Target: MEKILRLQRLGRNYWGNIAYEDKESEKIYFDIEDGHSDNPQLYTSSPSDDIDGEPNFPITTKYEIVNPITKEEKLQEKFRHEYMMLSRLKEDCIGYLTDGDWRYHQVSRIWANDEREHIDEMRRLWNMLPVKPEWLTMEQINEYAARMISTSHTPSPFYTAEI
Starting binder: MEEEVRKRIRRYLEYFRWYVKNDDAVRFLARKFVSSTGEEKRRTYIRMVRLMKRRYGLKIDEDVYDELEPLLTEAFEEVLEELEEQ

Predicted complex (target, then binder):
Amino acid sequence: MEKILRLQRLGRNYWGNIAYEDKESEKIYFDIEDGHSDNPQLYTSSPSDDIDGEPNFPITTKYEIVNPITKEEKLQEKFRHEYMMLSRLKEDCIGYLTDGDWRYHQVSRIWANDEREHIDEMRRLWNMLPVKPEWLTMEQINEYAARMISTSHTPSPFYTAEI
Amino acid sequence: MEEEVRKRIRRYLEYFRWYVKNDDAVRFLARKFVSSTGEEKRRTYIRMVRLMKRRYGLKIDEDVYDELEPLLTEAFEEVLEELEEQ
Repeated sequence: MEKILRLQRLGRNYWGNIAYEDKESEKIYFDIEDGHSDNPQLYTSSPSDDIDGEPNFPITTKYEIVNPITKEEKLQEKFRHEYMMLSRLKEDCIGYLTDGDWRYHQVSRIWANDEREHIDEMRRLWNMLPVKPEWLTMEQINEYAARMISTSHTPSPFYTAEI
Repeated sequence: MEEEVRKRIRRYLEYFRWYVKNDDAVRFLARKFVSSTGEEKRRTYIRMVRLMKRRYGLKIDEDVYDELEPLLTEAFEEVLEELEEQ
């Protein structure tokens, strides 16, 4: 029976690759496919014990990952940007709307310096998420939109009188 | 340039600014990007995009590099100067 590497997941390294360690040899192996494959092509570096090594050398050795990234962890990593940015954009809404906050009505502190574009980006990010955050609903985004986007309409006597 | 491409480039610039402020590895590569030219600059851009994808899942289209590069250089010079003044 061929020897099979038994790999412990260490996490993402400086370059963003998932690093794995074979405890017996202390050699480090890399997944450069972002954890999307259940059976990735792994790579090593020179020297082979460098967790932040560049993944220049594909391996052909069979392996088993002892602690694989879970489907839930993959989902969170895949959409980490959207979750983080939504959280920040929500904070920016709160700062924009809260009287007494130094960011109150400061368009320079919101996305694209524009209330409508800020809300549009929140909706775009929220719609990309397969699992919606507990802390932000589309109803709440719509409430921010209503409060942040002025609709000012003063009916002129000209327009009103004509009807 | 198309209005959709302009919006996408503006979005990318804002996300790059944010990650340069908040991620030491992105900031390191941003410094290298600003000081690089030609093919080395393009390779450094690809490294930044891959890093952000791996750390955060952020996807940035590579086909807008020619349009994005000069704007990105200017944005990084501004952000890096701001950080050094703190």

The target is a large polyvalent protein-associated domain-containing protein from Bacteroidaceae, and the sequence may be just one domain of it. The binder is an 86-residue helical minibinder. Everything here, structures and binding effects alike, is computed; nothing has been measured.

The site combines a target helix carrying R80, H81, M84, M85 and R88 with loops that present Y14, W15, D34 and W111. G16 sits beside the first loop, and E117, E121 and R124 lie further along the chain. In the starting model, binder helix 1 covers the target helix and W111, while binder helix 3 sits by Y14, W15, G16 and D34. Each step below is compared with the template, meaning the best design so far.

## Step 1: E14D/G57F

E14, on binder helix 1, packs against the target's W111. G57, in the loop after helix 3, only grazes the target's E77 and K78. The first swap shortens an acidic side chain, and the second puts a large aromatic ring where there was no side chain.

The pair is predicted to destabilize the complex, so the template stays. The variant has no reliable modelled pose, so there are no new contacts to read. Bulk at the loop may be the problem, but the two swaps can't be separated.

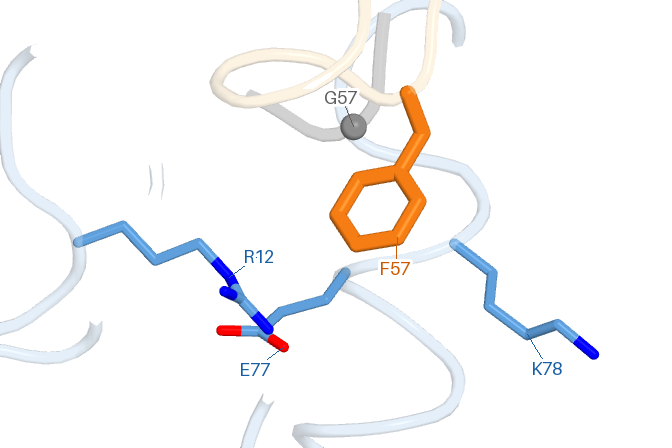
Close-up of G57F: old side chain gray, new one orange, and the target's R12, E77 and K78 blue. In every panel, a dashed line is a polar contact in that particular model; the text follows the consensus of the predictions, so the two can differ.

## Step 2: R11L/R54D

R11, on binder helix 1, packs on the target's W111 and R124 and forms a salt bridge with E121, although R124 also places a like charge nearby. R54, on helix 3, packs on G16 and pairs with D34. Both swaps remove a positive charge, and R54D makes it negative.

This double swap is predicted to bind much more weakly, and the template is kept. Its interface can't be modelled with confidence. A likely factor is charge: leucine can't pair with E121, and an aspartate would face D34 with the same sign.

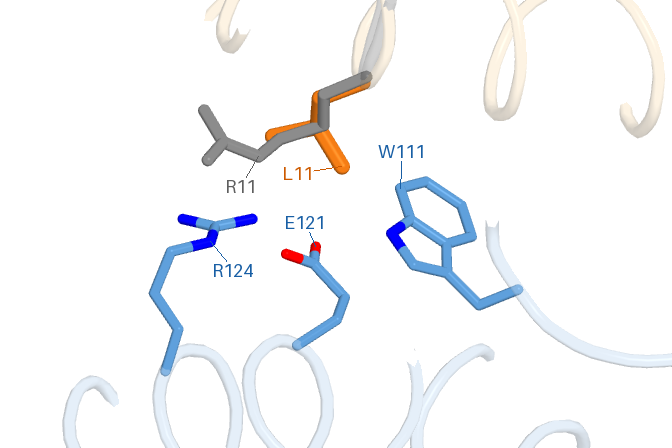
Close-up of R11L, laid onto the earlier design's pose, with the target's W111, E121 and R124.

## Step 3: R11P

Here R11 changes alone, from the same contacts with W111, E121 and R124. Proline is uncharged and fits poorly inside a helix.

The swap is expected to reduce affinity strongly, and the template is unchanged. Again the model gives no dependable placement. Losing the charge and straining helix 1 are both plausible causes.

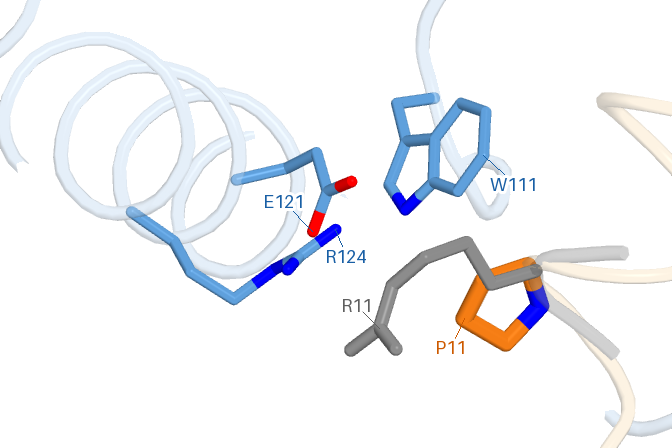
Close-up of R11P, with the target's W111, E121 and R124.

## Step 4: R11D

The same arginine now becomes aspartate, which is shorter and reverses the charge that pairs with the target's E121.

R11D is predicted to destabilize the complex by a wide margin, so R11 remains in the template. No trustworthy pose comes out of the model, but an acid near E121 would probably be repelled where arginine was attracted.

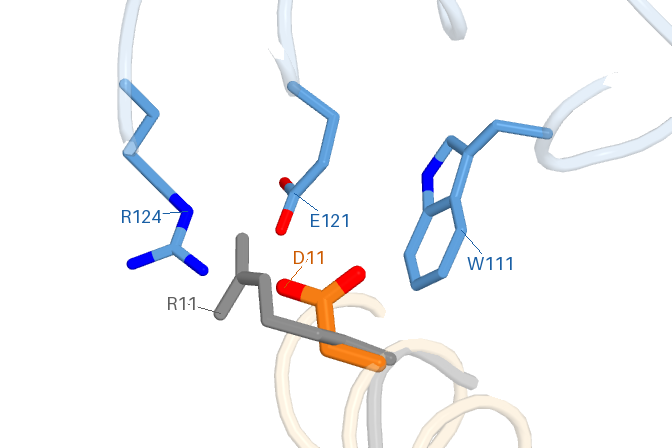
Close-up of R11D, laid onto the earlier design's pose, with the target's W111, E121 and R124.

## Step 5: Y15W/Y56F

Y15, on binder helix 1, packs on the target's H81, M85 and W111 and hydrogen-bonds to E121. Y56, at the end of helix 3, packs on R80 and M84, and its backbone hydrogen-bonds with the backbone of H81. One swap enlarges an aromatic side chain; the other removes only a hydroxyl.

Together they are predicted to bind far worse, and neither is carried forward. With no settled pose, the contacts can't say which swap matters more. The larger tryptophan may simply not fit the space tyrosine fills.

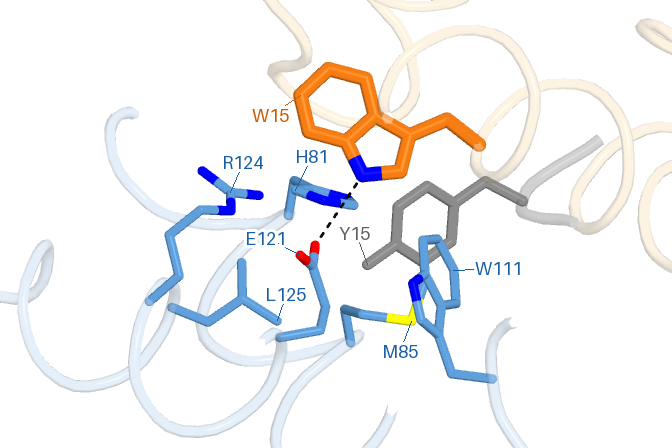
Close-up of Y15W, with the target's H81, M85, W111, E121, R124 and L125.

## Step 6: R10T

R10, on binder helix 1, forms a salt bridge with the target's E117. Threonine is shorter and uncharged.

Predicted affinity is essentially unchanged, and the template keeps R10. T10 has no lasting contact with the target, while the binder's R55 now packs on the target's Y14. The E117 salt bridge therefore seems to contribute little, perhaps because it is exposed to water.

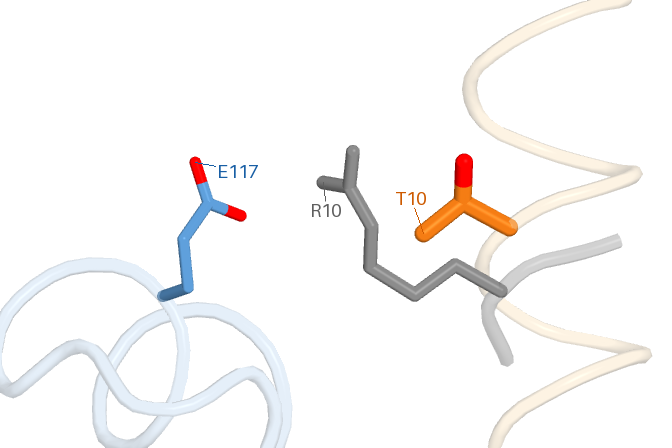
Close-up of R10T, with the target's E117.

## Step 7: A25F/G57H

A25, on binder helix 2, packs on the target's Y14. G57 is the loop glycine that skims E77 and K78. Both swaps add a ring where the side chain was tiny or absent.

This version is predicted to bind worse, so both small residues stay in the template. The model offers no confident arrangement to inspect. Crowding is a reasonable guess, at either position or both.

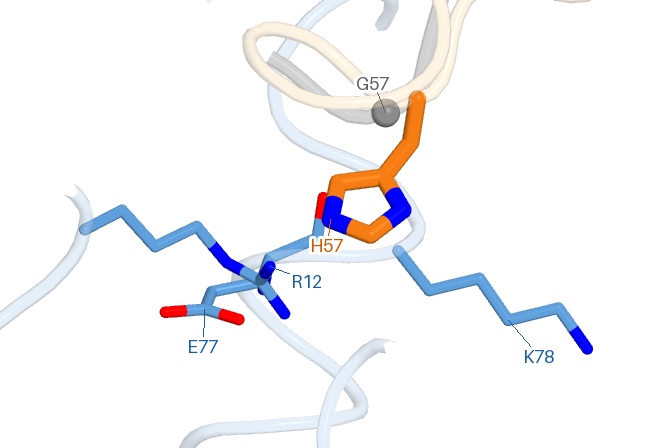
Close-up of G57H, with the target's R12, E77 and K78.

## Step 8: R55I

R55, on binder helix 3, uses its side chain to hydrogen-bond to the backbone of the target's Y14. Isoleucine is smaller, uncharged and unable to make that bond.

R55I is predicted to stabilize the complex by a large margin and becomes the new template. I55 packs on the target's G16, and its backbone hydrogen-bonds to R80. Nearby, D24 packs on the target's Y14, and the backbone of A25 hydrogen-bonds to it. A less bulky side chain may let this region settle closer, though the contacts don't fully explain so large a gain.

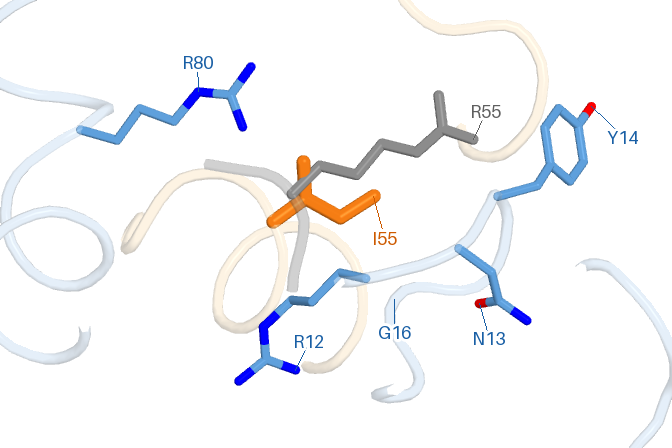
Close-up of R55I, with the target's R12, N13, Y14, G16 and R80.

## Step 9: R47K

R47, on binder helix 3, touches the target's W15 only lightly. Lysine keeps the positive charge but has a different, narrower end group.

The swap is expected to reduce affinity, and the template holds. K47 makes no lasting contact, and R54 loses its side-chain hydrogen bond to the backbone of the target's I32. That loss may contribute, but contacts this slight leave the result mostly unexplained.

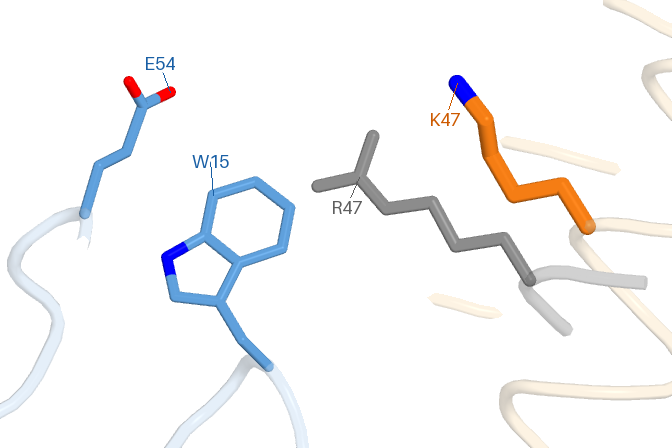
Close-up of R47K, with the target's W15 and E54.

## Step 10: E14Y/I55K

E14 still packs on the target's W111, and I55 packs on G16 with its backbone bonded to R80. One swap replaces an acid with an aromatic residue; the other puts a long, charged side chain back at 55.

The pair is predicted to bind more tightly, and both swaps enter the template. The binder's new Y14 packs on W111. K55 keeps the G16 and R80 contacts, packs on the target's Y14, and hydrogen-bonds to that residue's backbone through its side chain. Aromatic packing and the regained hydrogen bond both suit the site, but the credit can't be divided.

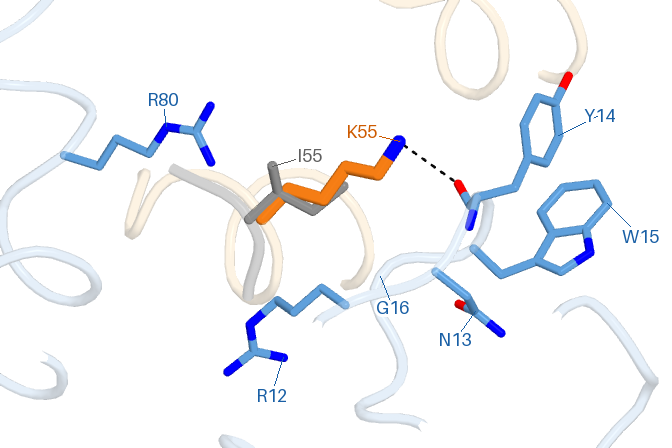
Close-up of I55K, with the target's R12, N13, Y14, W15, G16 and R80.

## Step 11: W18A

W18, on binder helix 1, packs on the target's M84 and M85. Alanine removes nearly all of that bulk.

W18A is predicted to bind better and becomes the template. A18 still touches M85 and also R88. The binder's Y14 now reaches M85, and R10 packs on A112 and N113, while R11 loses its contacts with E121 and R124. The smaller residue probably makes room for its neighbors to pack.

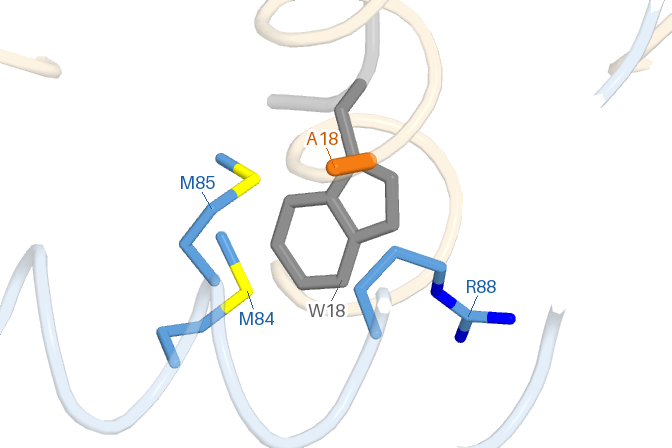
Close-up of W18A, with the target's M84, M85 and R88.

## Step 12: Y19W

Y19, on binder helix 1, hydrogen-bonds to the target's H81 and packs on H81 and M84. Tryptophan is larger and lacks the hydroxyl.

This swap is predicted to destabilize the complex severely, so Y19 stays. W19 packs on M84 and M85 but no longer contacts H81, and the binder's Y56 gives up its packing on R80 and H81. The lost polar contact and the extra size are both likely contributors.

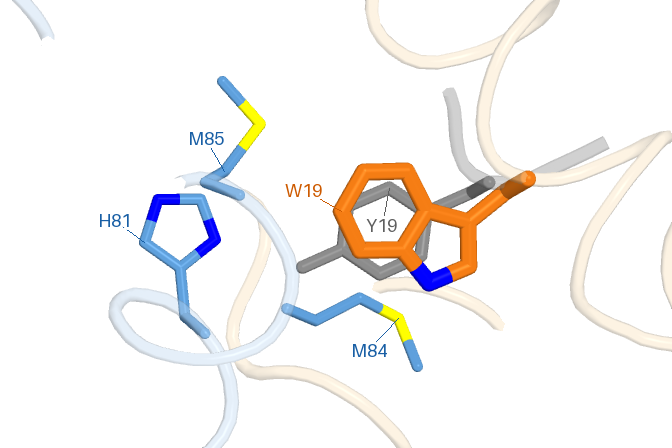
Close-up of Y19W, with the target's H81, M84 and M85.

## Step 13: Y15Q/L51V

In the current template, Y15 packs on the target's H81, M85 and W111, and L51, on binder helix 3, packs on W15. Glutamine gives up the ring; valine trims a greasy side chain.

The pair is predicted to bind about as well as the template, which is retained. Q15 keeps M85 and W111 but drops H81, and V51 still packs on W15. K7 gains a salt bridge with E117, while R54 loses its hydrogen bond to the backbone of W15. Gains and losses may roughly cancel.

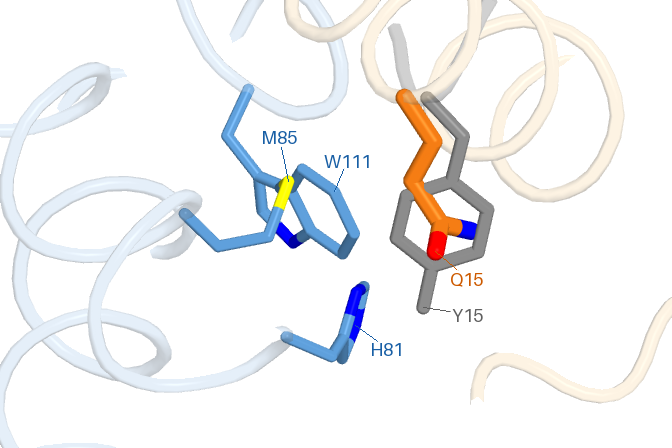
Close-up of Y15Q, with the target's H81, M85 and W111.

## Step 14: K21E/T44A

K21, on binder helix 1, packs on the target's R88 despite their like charges. T44, on helix 3, has no steady target contact. The first swap turns a repulsive pairing into an attractive one.

Even so, the double swap is predicted to bind much more weakly, and the template stays. E21 does form a salt bridge with R88, but the neighboring N22 loses its hydrogen bond to R88 and its packing on M84. The new acid may compete with N22 for R88; any part played by T44A is unclear.

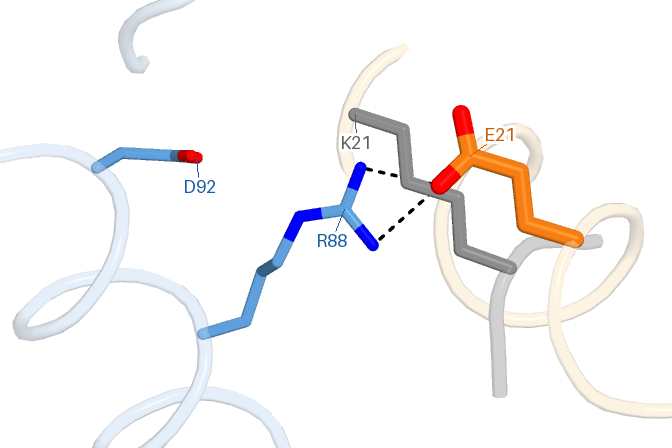
Close-up of K21E, with the target's R88 and D92.

## Step 15: K21E/N22M

K21E returns, now beside a change at N22, which packs on the target's M84 and hydrogen-bonds to R88. Methionine is greasy and can't make that bond.

The combination is expected to reduce affinity, and the template is unchanged. E21 again pairs with R88, and M22 still packs on M84, but the N22 hydrogen bond is gone. As with K21E/T44A, the new salt bridge doesn't make up for what is lost.

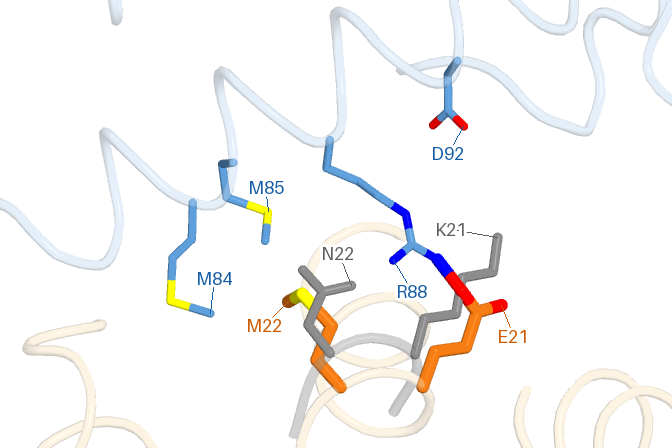
Close-up of K21E/N22M, with the target's M84, M85, R88 and D92.

## The best design

The best design is the template from step 11. It carries E14Y, W18A and R55K relative to the start, and is predicted to bind far better than the starting binder.

Final binder: MEEEVRKRIRRYLYYFRAYVKNDDAVRFLARKFVSSTGEEKRRTYIRMVRLMKRKYGLKIDEDVYDELEPLLTEAFEEVLEELEEQ

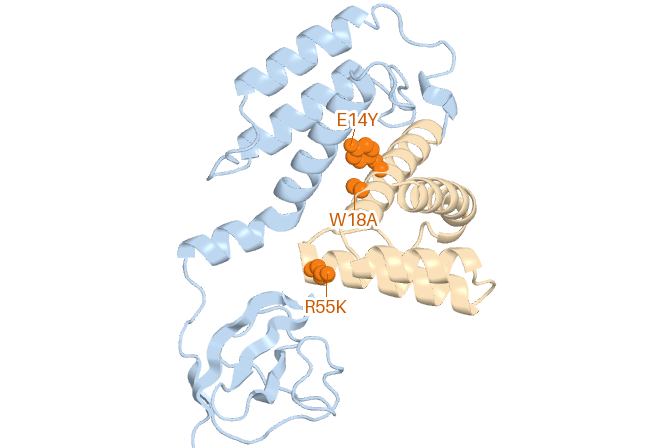
The whole final complex, target pale blue and binder pale orange, with the side chains that differ from the start as orange spheres.

## What this target wants from a binder

The predictions favor a helix 1 that lies snugly along the target helix. Position 14 appears to suit an aromatic: in the final model, Y14 packs on M85, R88, L89, I110 and W111 and hydrogen-bonds to D92, though E14Y was only tried with I55K. Position 18 favors a small residue. Position 19 favors tyrosine, which bonds to H81, over the larger tryptophan.

Keep arginine at 11, since leucine (tried with R54D), proline and aspartate all fare much worse. Its salt bridge with E121 can't be the whole reason, because the final model lacks it and keeps only the packing on W111. Position 10 is more forgiving.

On helix 3, R54 pairs with D34, and a positive charge there makes sense, though R54D was never tested alone. At 55, isoleucine is predicted to beat arginine, and lysine works alongside E14Y. L51 packs on W15, and valine seems tolerable there.

Avoid adding bulk at A25 and G57, a caution drawn only from paired swaps. Be wary, too, of adding an acid at 21 just to pair with R88: both attempts, each with a second swap, lost N22's hydrogen bond and were predicted to bind worse.